# Designing a minibinder against Pal

The target is the peptidoglycan-associated lipoprotein Pal from Nitrospirota.

Target sequence: MIEAIAPPVALPEPPPPEPPVPAAVSVPEPVDVYFGYDKAALKEHDKAALDVLTELLRADPGKQLLVEGHCDERGTVAYNLTLGEKRAKAVKQYLEGKGVLSSRIETASYGKERPVCTEHSVACWKKNRRAHVVVQ

Starting binder sequence: SVEEKIKEHEEVIEMLKEMVKKYAGEDQAWIFNRALSSIEKLIELMKKANKEGDEEEVEIISDIISRVLTAVARLLLALARAS

In silico complex, binder last:
Amino acid sequence: MIEAIAPPVALPEPPPPEPPVPAAVSVPEPVDVYFGYDKAALKEHDKAALDVLTELLRADPGKQLLVEGHCDERGTVAYNLTLGEKRAKAVKQYLEGKGVLSSRIETASYGKERPVCTEHSVACWKKNRRAHVVVQ
Amino acid sequence: SVEEKIKEHEEVIEMLKEMVKKYAGEDQAWIFNRALSSIEKLIELMKKANKEGDEEEVEIISDIISRVLTAVARLLLALARAS
């Protein structure tokens, strides 16, 4: 699977490279947290998944989390950047409450700019309303 | 079926419990056992969603279970290779 080496957007931004050919993997799978429309609330299964990640971080002190907030296409770019940040922070705040040091959790928001699905459908929008949690 | 997928997840959990006994040191075994307990909670939520007929929720939880089981397995295999 392509690990997209999409650089974090910095201003000014260099052009993104093409994704590399898939490489051998020892990196844990990312976990996605899905949200309702215009919501940033965590569900019980999200909390249970994050509890697993808490233990994995405890077992591997050299690892950190990057939490990337995402939105579906509806609404302005600016509004969705804020909503994505709220989603990423909801995940971070939960993990902090479980004892994960703030320094081990980085948040970013891509708003609606990095969709996993581009169809104009309810099914696609549900896939885009997510926080993408990556172990680094 | 959903019931078959649940049983498959439960079988993987049991295999990982055996890997914890085999490869995790005494000071790390409790960490992995807590992680596996959290995954068992996900299975209970999947069963609840299935009983309620919430097919979308079942599918979401099943995908989460697969991902976190893979994460635990890979870390345990890494410990086995480092020993």
């Amino acid at each position: 699977m392509i690990e997209a080496i999409a650089p974090p957007v910095a201003l000014p931004e260099p052009p993104p490279p093409e994704p590399p050919v898939p490489a051998a993997v020892s990196v844990p799978e990312p976990v996605d947290v899905y949200f309702g429309y215009d919501k940033a609330a965590l569900k019980e299964h999200d909390k249970a998944a994050l509890d697993v990640l808490t233990e994995l971080l405890r077992a591997d002190p050299g690892k950190q989390l990057l939490v990337e907030g995402h939105c579906d296409e509806r609404g302005t770019v600016a509004y969705n950047l804020t909503l994505g940040e709220k989603r990423a922070k909801a995940v971070k705040q939960y993990l902090e409450g479980k004892g994960v040091l703030s320094s081990r959790i980085e948040t970013a928001s891509y708003g609606k700019e990095r969709p996993v699905c581009t169809e104009h459908s309810v099914a696609c929008w549900k896939k885009n309303r997510r926080a993408h949690v990556v172990v680094q | 079926s959903v019931e078959e997928k649940i049983k498959e997840h439960e079988e993987v959990i049991e295999m990982l419990k055996e890997m914890v006994k085999k490869y995790a040191g005494e000071d790390q075994a409790w960490i992995f056992n807590r992680a596996l307990s959290s995954i068992e909670k996900l299975i209970e939520l999947m069963k609840k969603a299935n009983k309620e007929g919430d097919e979308e929720e079942v599918e979401i939880i099943s995908d989460i279970i697969s991902r976190v089981l893979t994460a635990v397995a890979r870390l345990l295999l890494a410990l086995a290779r480092a020993s």

Every structure and every effect on binding described here is computed, not measured.

## Trial 1: F32H/V72I

With F32H/V72I in place, the binder is predicted to bind far worse than the starting design, which remains the parent sequence. On binder helix 2, F32 rests against target A59, which the more polar histidine hardly reaches. On helix 3, V72 grazes target V52 and L56, and isoleucine grazes only L56. The binder shifts, and its R67 and R74 lose their hydrogen bonds to the target backbone. Either mutation could have disturbed the fit.

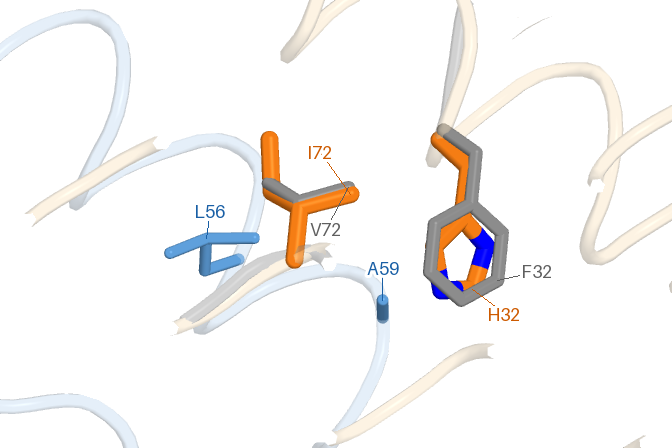
V72I and F32H near target L56 and A59, with the old binder laid onto the new pose, old side chains in gray, new ones in orange and target residues in blue. Only one of the repeated predictions is pictured each time, with dashes for its possible hydrogen bonds; the text goes by what most predictions agree on, which may be fewer bonds.

## Trial 2: I31P/S83Q

Introduce I31P/S83Q and you get a predicted improvement in binding, so this becomes the parent sequence. Proline keeps the isoleucine's contacts with target E55, R58 and A59, while the binder's terminal residue 83 makes no lasting contact in either form. Binder V72 and L75 now meet target L56 and D60, respectively. Proline's rigid ring may settle the early part of helix 2, though its effect is not isolated.

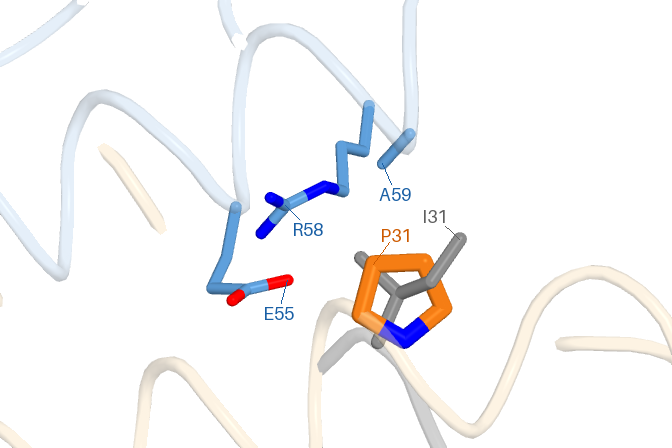
I31P beside target E55, R58 and A59.

## Trial 3: R34K/S38N/I39V

As for R34K/S38N/I39V, predicted binding suffers badly. All three sit on helix 2. Lysine still touches target E55 but loses arginine's salt bridge to it, and binder P31 also parts from E55. Asparagine adds target V52 to serine's contact with D51, and valine, like isoleucine, meets V52. The lost salt bridge is one plausible cause: keeping a charge does not guarantee keeping an ion pair.

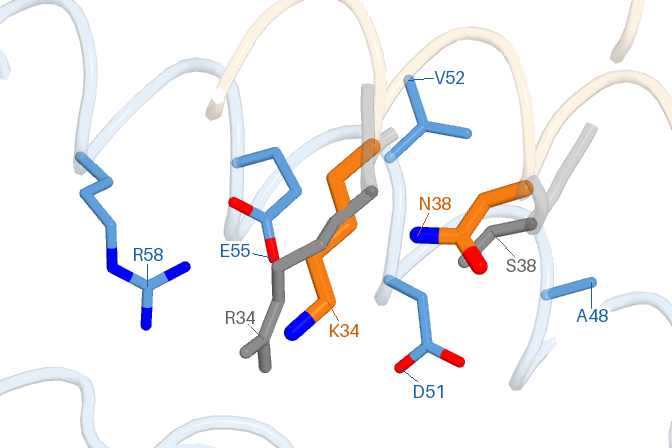
S38N and R34K with target A48, D51, V52, E55 and R58.

## Trial 4: I39T/E57H

For the I39T/E57H variant, computed affinity falls far below that of the parent sequence. In the parent, binder I39 lies against target V52, and E57 on helix 3 hydrogen-bonds to target H45. The variant cannot be placed reliably, so its contacts are unknown. A hydroxyl may suit the nonpolar valine poorly, and histidine may be an awkward partner for H45.

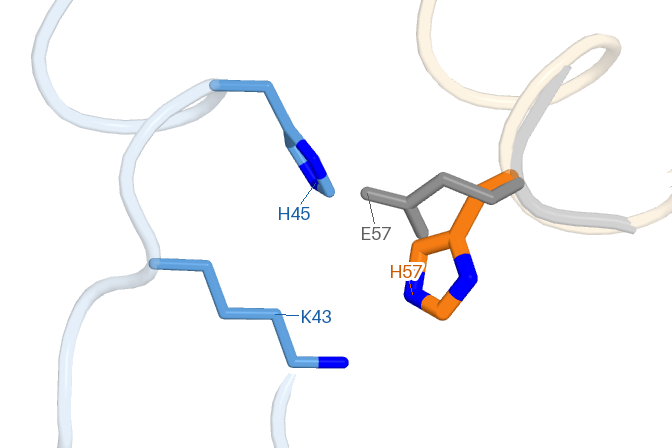
E57H near target K43 and H45, with the variant laid onto the parent's pose.

## Trial 5: E57R/R67N

Carrying E57R/R67N, the binder is severely impaired in predicted binding. Both mutations alter charges on helix 3. Arginine replaces the acidic partner of target H45, while short, neutral asparagine replaces an arginine that forms a salt bridge with target E29 and a hydrogen bond to the backbone of P30. Poorer charge matching is a reasonable guess, but no trustworthy pose emerges to check it.

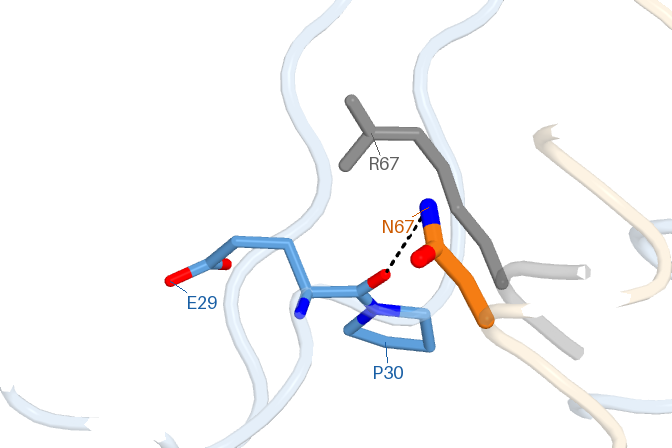
R67N with target E29 and P30.

## Trial 6: S38F/I64Q/V68E

Think of S38F/I64Q/V68E as a large downgrade to expected binding. In the parent sequence, S38 touches target D51, while I64 and V68 on helix 3 cover target H45 and V52. How the variant docks is uncertain. Burying a carboxylate against valine is generally costly, but the bulky phenylalanine or polar glutamine could contribute too.

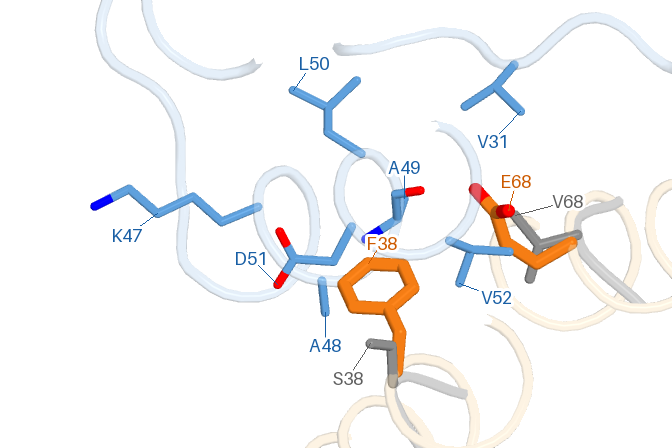
S38F and V68E, laid onto the parent's pose, with target V31 and K47 through V52.

## Trial 7: R34I/L45Q

With R34I/L45Q in place, the binder is expected to bind much worse. Isoleucine cannot reproduce the salt bridge from binder R34 to target E55. Further along helix 2, glutamine replaces a leucine that leans on target E44 and H45. The helix may thus lose its hold at both ends, although the variant has no dependable pose to show it.

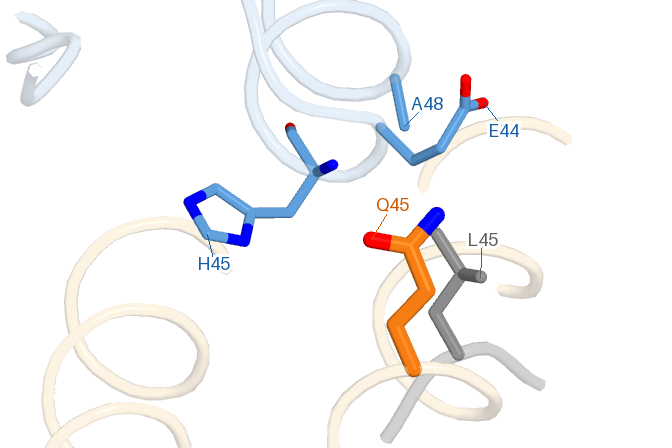
L45Q with target E44, H45 and A48.

## Trial 8: E57H/I60V

Introduce E57H/I60V and the result is a steep decline in modelled binding. Binder E57 hydrogen-bonds to target H45, and I60 presses against the same residue. Both replacements only brush it, with valine also skimming target Y34. Loosening these neighbouring contacts together may leave H45 poorly enclosed.

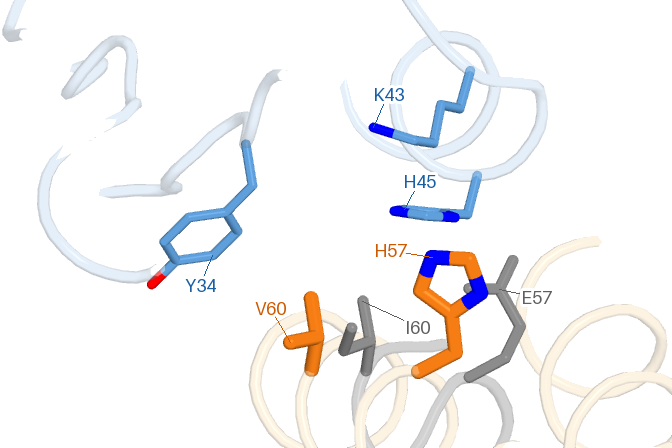
I60V and E57H near target Y34, K43 and H45.

## Trial 9: T70D/V72W/R74Y

In the case of T70D/V72W/R74Y, predicted binding suffers greatly. On the parent's helix 3, T70 touches target E29, V72 touches target L56, and R74 both pairs with E29 and hydrogen-bonds to the backbone of target V27. The mutations remove a positive charge and add a negative one near E29, which may repel it, and tryptophan may crowd L56. Without a reliable pose, these remain inferences.

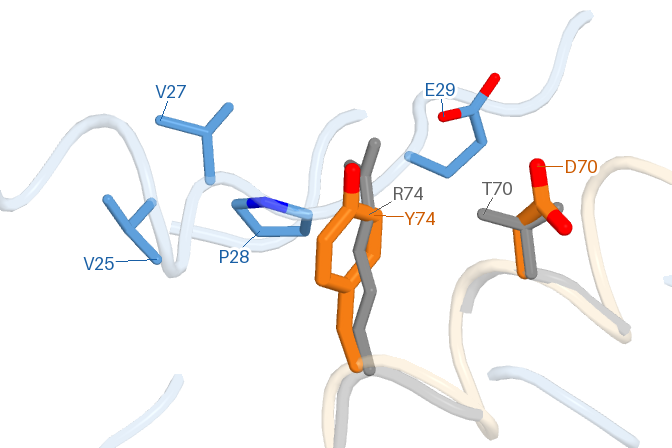
R74Y and T70D, laid onto the parent's pose, with target V25, V27, P28 and E29.

## Trial 10: R34A/L75Y

For the R34A/L75Y variant, predicted affinity falls sharply. Alanine still touches target E55 but offers no salt bridge. On helix 3, tyrosine meets target P28 and L56, whereas leucine meets D60. The binder moves, its S38 gaining target V52 and its P31 leaving target E55 and R58. Replacing R34 again accompanies a large loss, though never as a lone mutation.

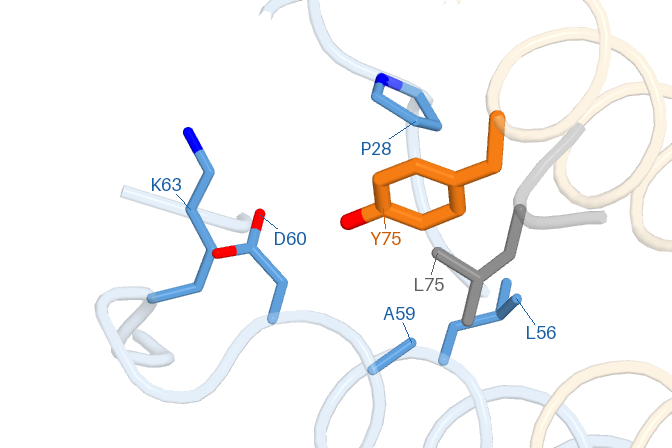
L75Y among target P28, L56, A59, D60 and K63.

## Trial 11: W30V/A35P

Carrying W30V/A35P, the binder is predicted to be much weaker than the parent sequence. Valine gives up tryptophan's contact with target R58, and proline keeps alanine's contact with target E55 but not V52. Binder P31 comes away from target E55, R58 and A59, although R74 gains target V25. Position 35 lies deeper in helix 2 than position 31, so proline's missing backbone hydrogen is probably more disruptive here.

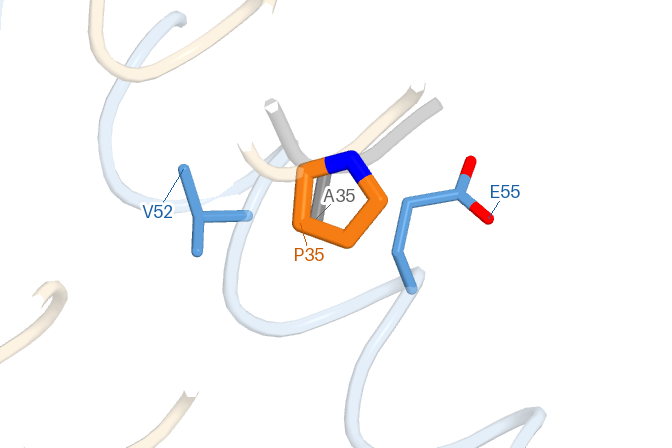
A35P beside target V52 and E55.

## Trial 12: Q28K/W30G

Think of Q28K/W30G as an upgrade to predicted binding, and as the new parent sequence. Early in helix 2, lysine hydrogen-bonds to the backbone of target A59, where the preceding parent's glutamine has no stable contact. Glycine loses target R58, so the tryptophan appears dispensable. Binder A71 gains target P30, while T70's contact and R74's salt bridge with target E29 drop out. The new hydrogen bond may outweigh these losses, but neither mutation is tested alone.

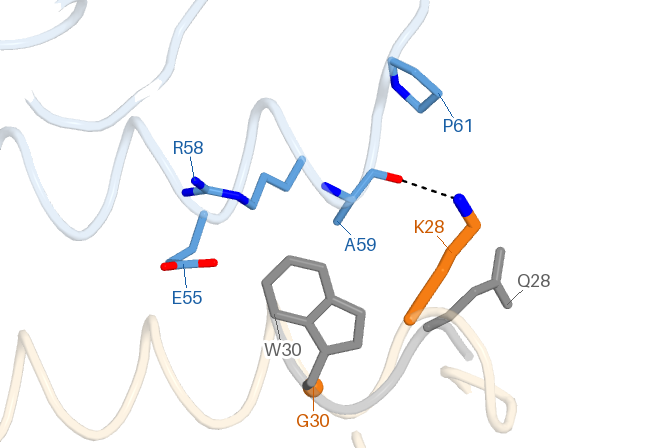
Q28K and W30G with target E55, R58, A59 and P61.

## Trial 13: L42I/E57L

With L42I/E57L in place, modelled binding is far worse. On helix 2, L42 covers target H45 and A48, whereas isoleucine meets A48 and A49. Leucine at 57 loses the hydrogen bond and scarcely reaches H45. Binder I60 and I64 also leave H45, and S38 leaves target D51; new contacts with target Y34, V52 and L56 do not compensate. Isoleucine branches closer to the backbone, and that shape may fit position 42 poorly.

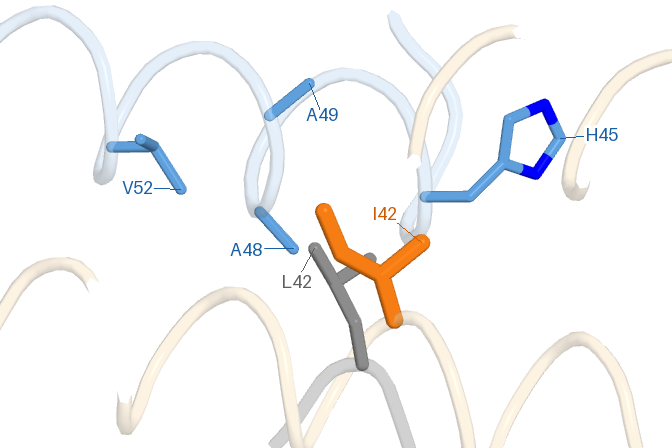
L42I with target H45, A48, A49 and V52.

## Trial 14: F32L/S38H/E59A

Introduce F32L/S38H/E59A and you get better predicted binding, so all three enter the parent sequence. Leucine preserves a nonpolar contact with target A59, and histidine lies on target D51 and V52 as serine does. The binder's own position 59 has no steady partner before or after, while its R67 gains a salt bridge to target D32. Histidine's larger polar ring may suit the mixed acidic and nonpolar patch, but the credit cannot be divided.

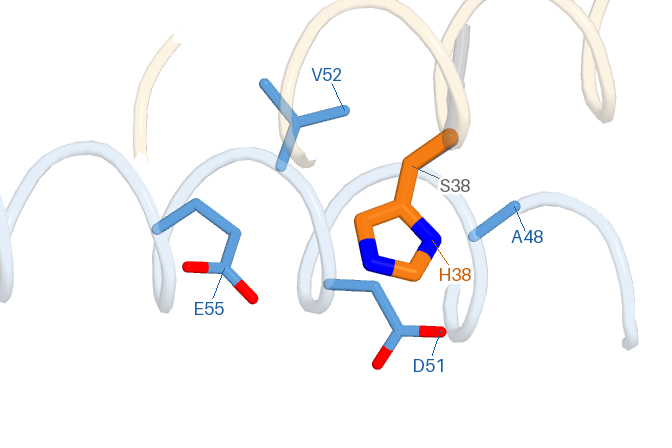
S38H with target A48, D51, V52 and E55.

## Trial 15: E3P/E57L

As for E3P/E57L, computed binding is essentially unaffected, and the parent sequence stays. Position 3, on helix 1, does not engage the target in either form. Leucine at 57 only grazes target H45 and loses the hydrogen bond. As the pose shifts, binder I60 and I64 leave H45, R67 trades target D32 for V31 and the P30 backbone, and V72 gains target L56. The hydrogen bond to H45 therefore seems dispensable in this setting.

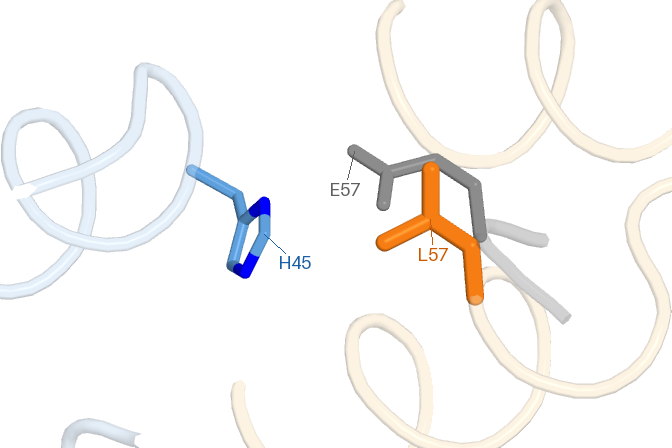
E57L beside target H45.

## Trial 16: E57L/V68L

For the E57L/V68L variant, expected affinity stays about level, and neither mutation is kept. Leucine at 57 rests on target H45 instead of hydrogen-bonding. Leucine at 68 extends beyond valine's partner, target V52, to V31, A49 and L53. Gains like these may be offset as binder A35 leaves target E55, and I60 and I64 leave H45. Since E57L is tolerated again, L42I becomes the likelier culprit in trial 13, although the parent differs.

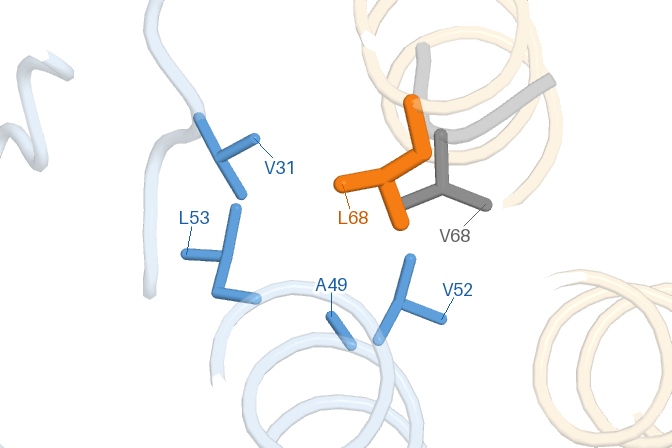
V68L among target V31, A49, V52 and L53.

## Trial 17: I61L/A78K

Carrying I61L/A78K, the binder is roughly unchanged in predicted binding, so the parent sequence is retained. Leucine keeps isoleucine's contact with target H45. Late in helix 3, lysine exchanges alanine's contacts with target V25 and S26 for a salt bridge to target D60, but also approaches target K63. That repulsion, along with binder L45 leaving H45, may cancel the benefit.

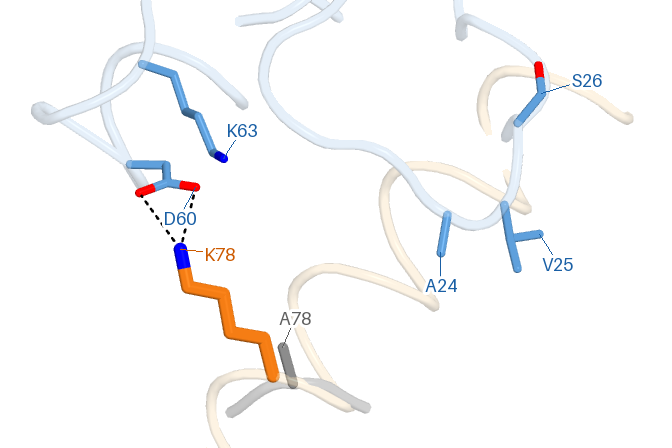
A78K with target A24, V25, S26, D60 and K63.

## The resulting design

The best design comes from trial 14. It carries Q28K/W30G/I31P/F32L/S38H/E59A/S83Q and is predicted to bind far better than the start.

Final binder sequence: SVEEKIKEHEEVIEMLKEMVKKYAGEDKAGPLNRALSHIEKLIELMKKANKEGDEEEVAIISDIISRVLTAVARLLLALARAQ

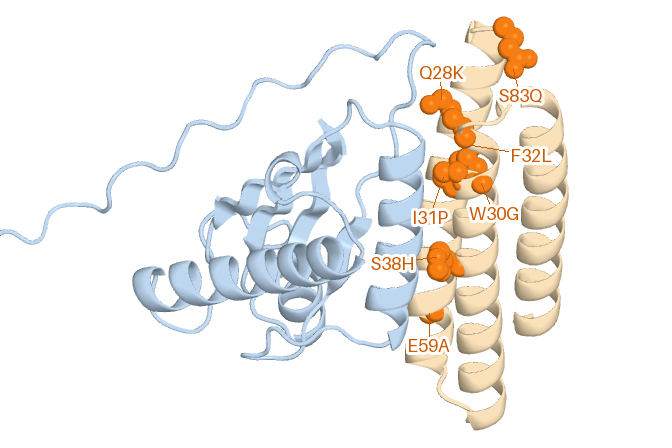
The final complex, with the target in pale blue, the binder in pale orange and side chains that differ from the start as orange spheres.

## What Pal wants from a binder

The predictions favor a largely nonpolar face on binder helices 2 and 3. Binder L42, L45, I60, I61 and I64 surround target H45, while I39 and V68 cover target V52 and H38 spans target D51 and V52. Leucine appears tolerated at binder positions 57, 61 and 68. Near target A59, the favored binder combination is lysine at 28 for a backbone hydrogen bond, proline at 31 and leucine at 32, with no need for bulk at 30.

Around this core, the predictions favor complementary charges: binder R34 with target E55, K41 with target E44, E56 with target K126, R67 with target D32, and R74 with target E29, a pairing present again in the final model.

They disfavor variants that replace binder R34, strip the arginines from 67 or 74, put polar side chains at nonpolar contact positions, or place proline at 35, isoleucine at 42 or histidine at 57. Because every trial combines mutations, each of these single-position preferences is an inference.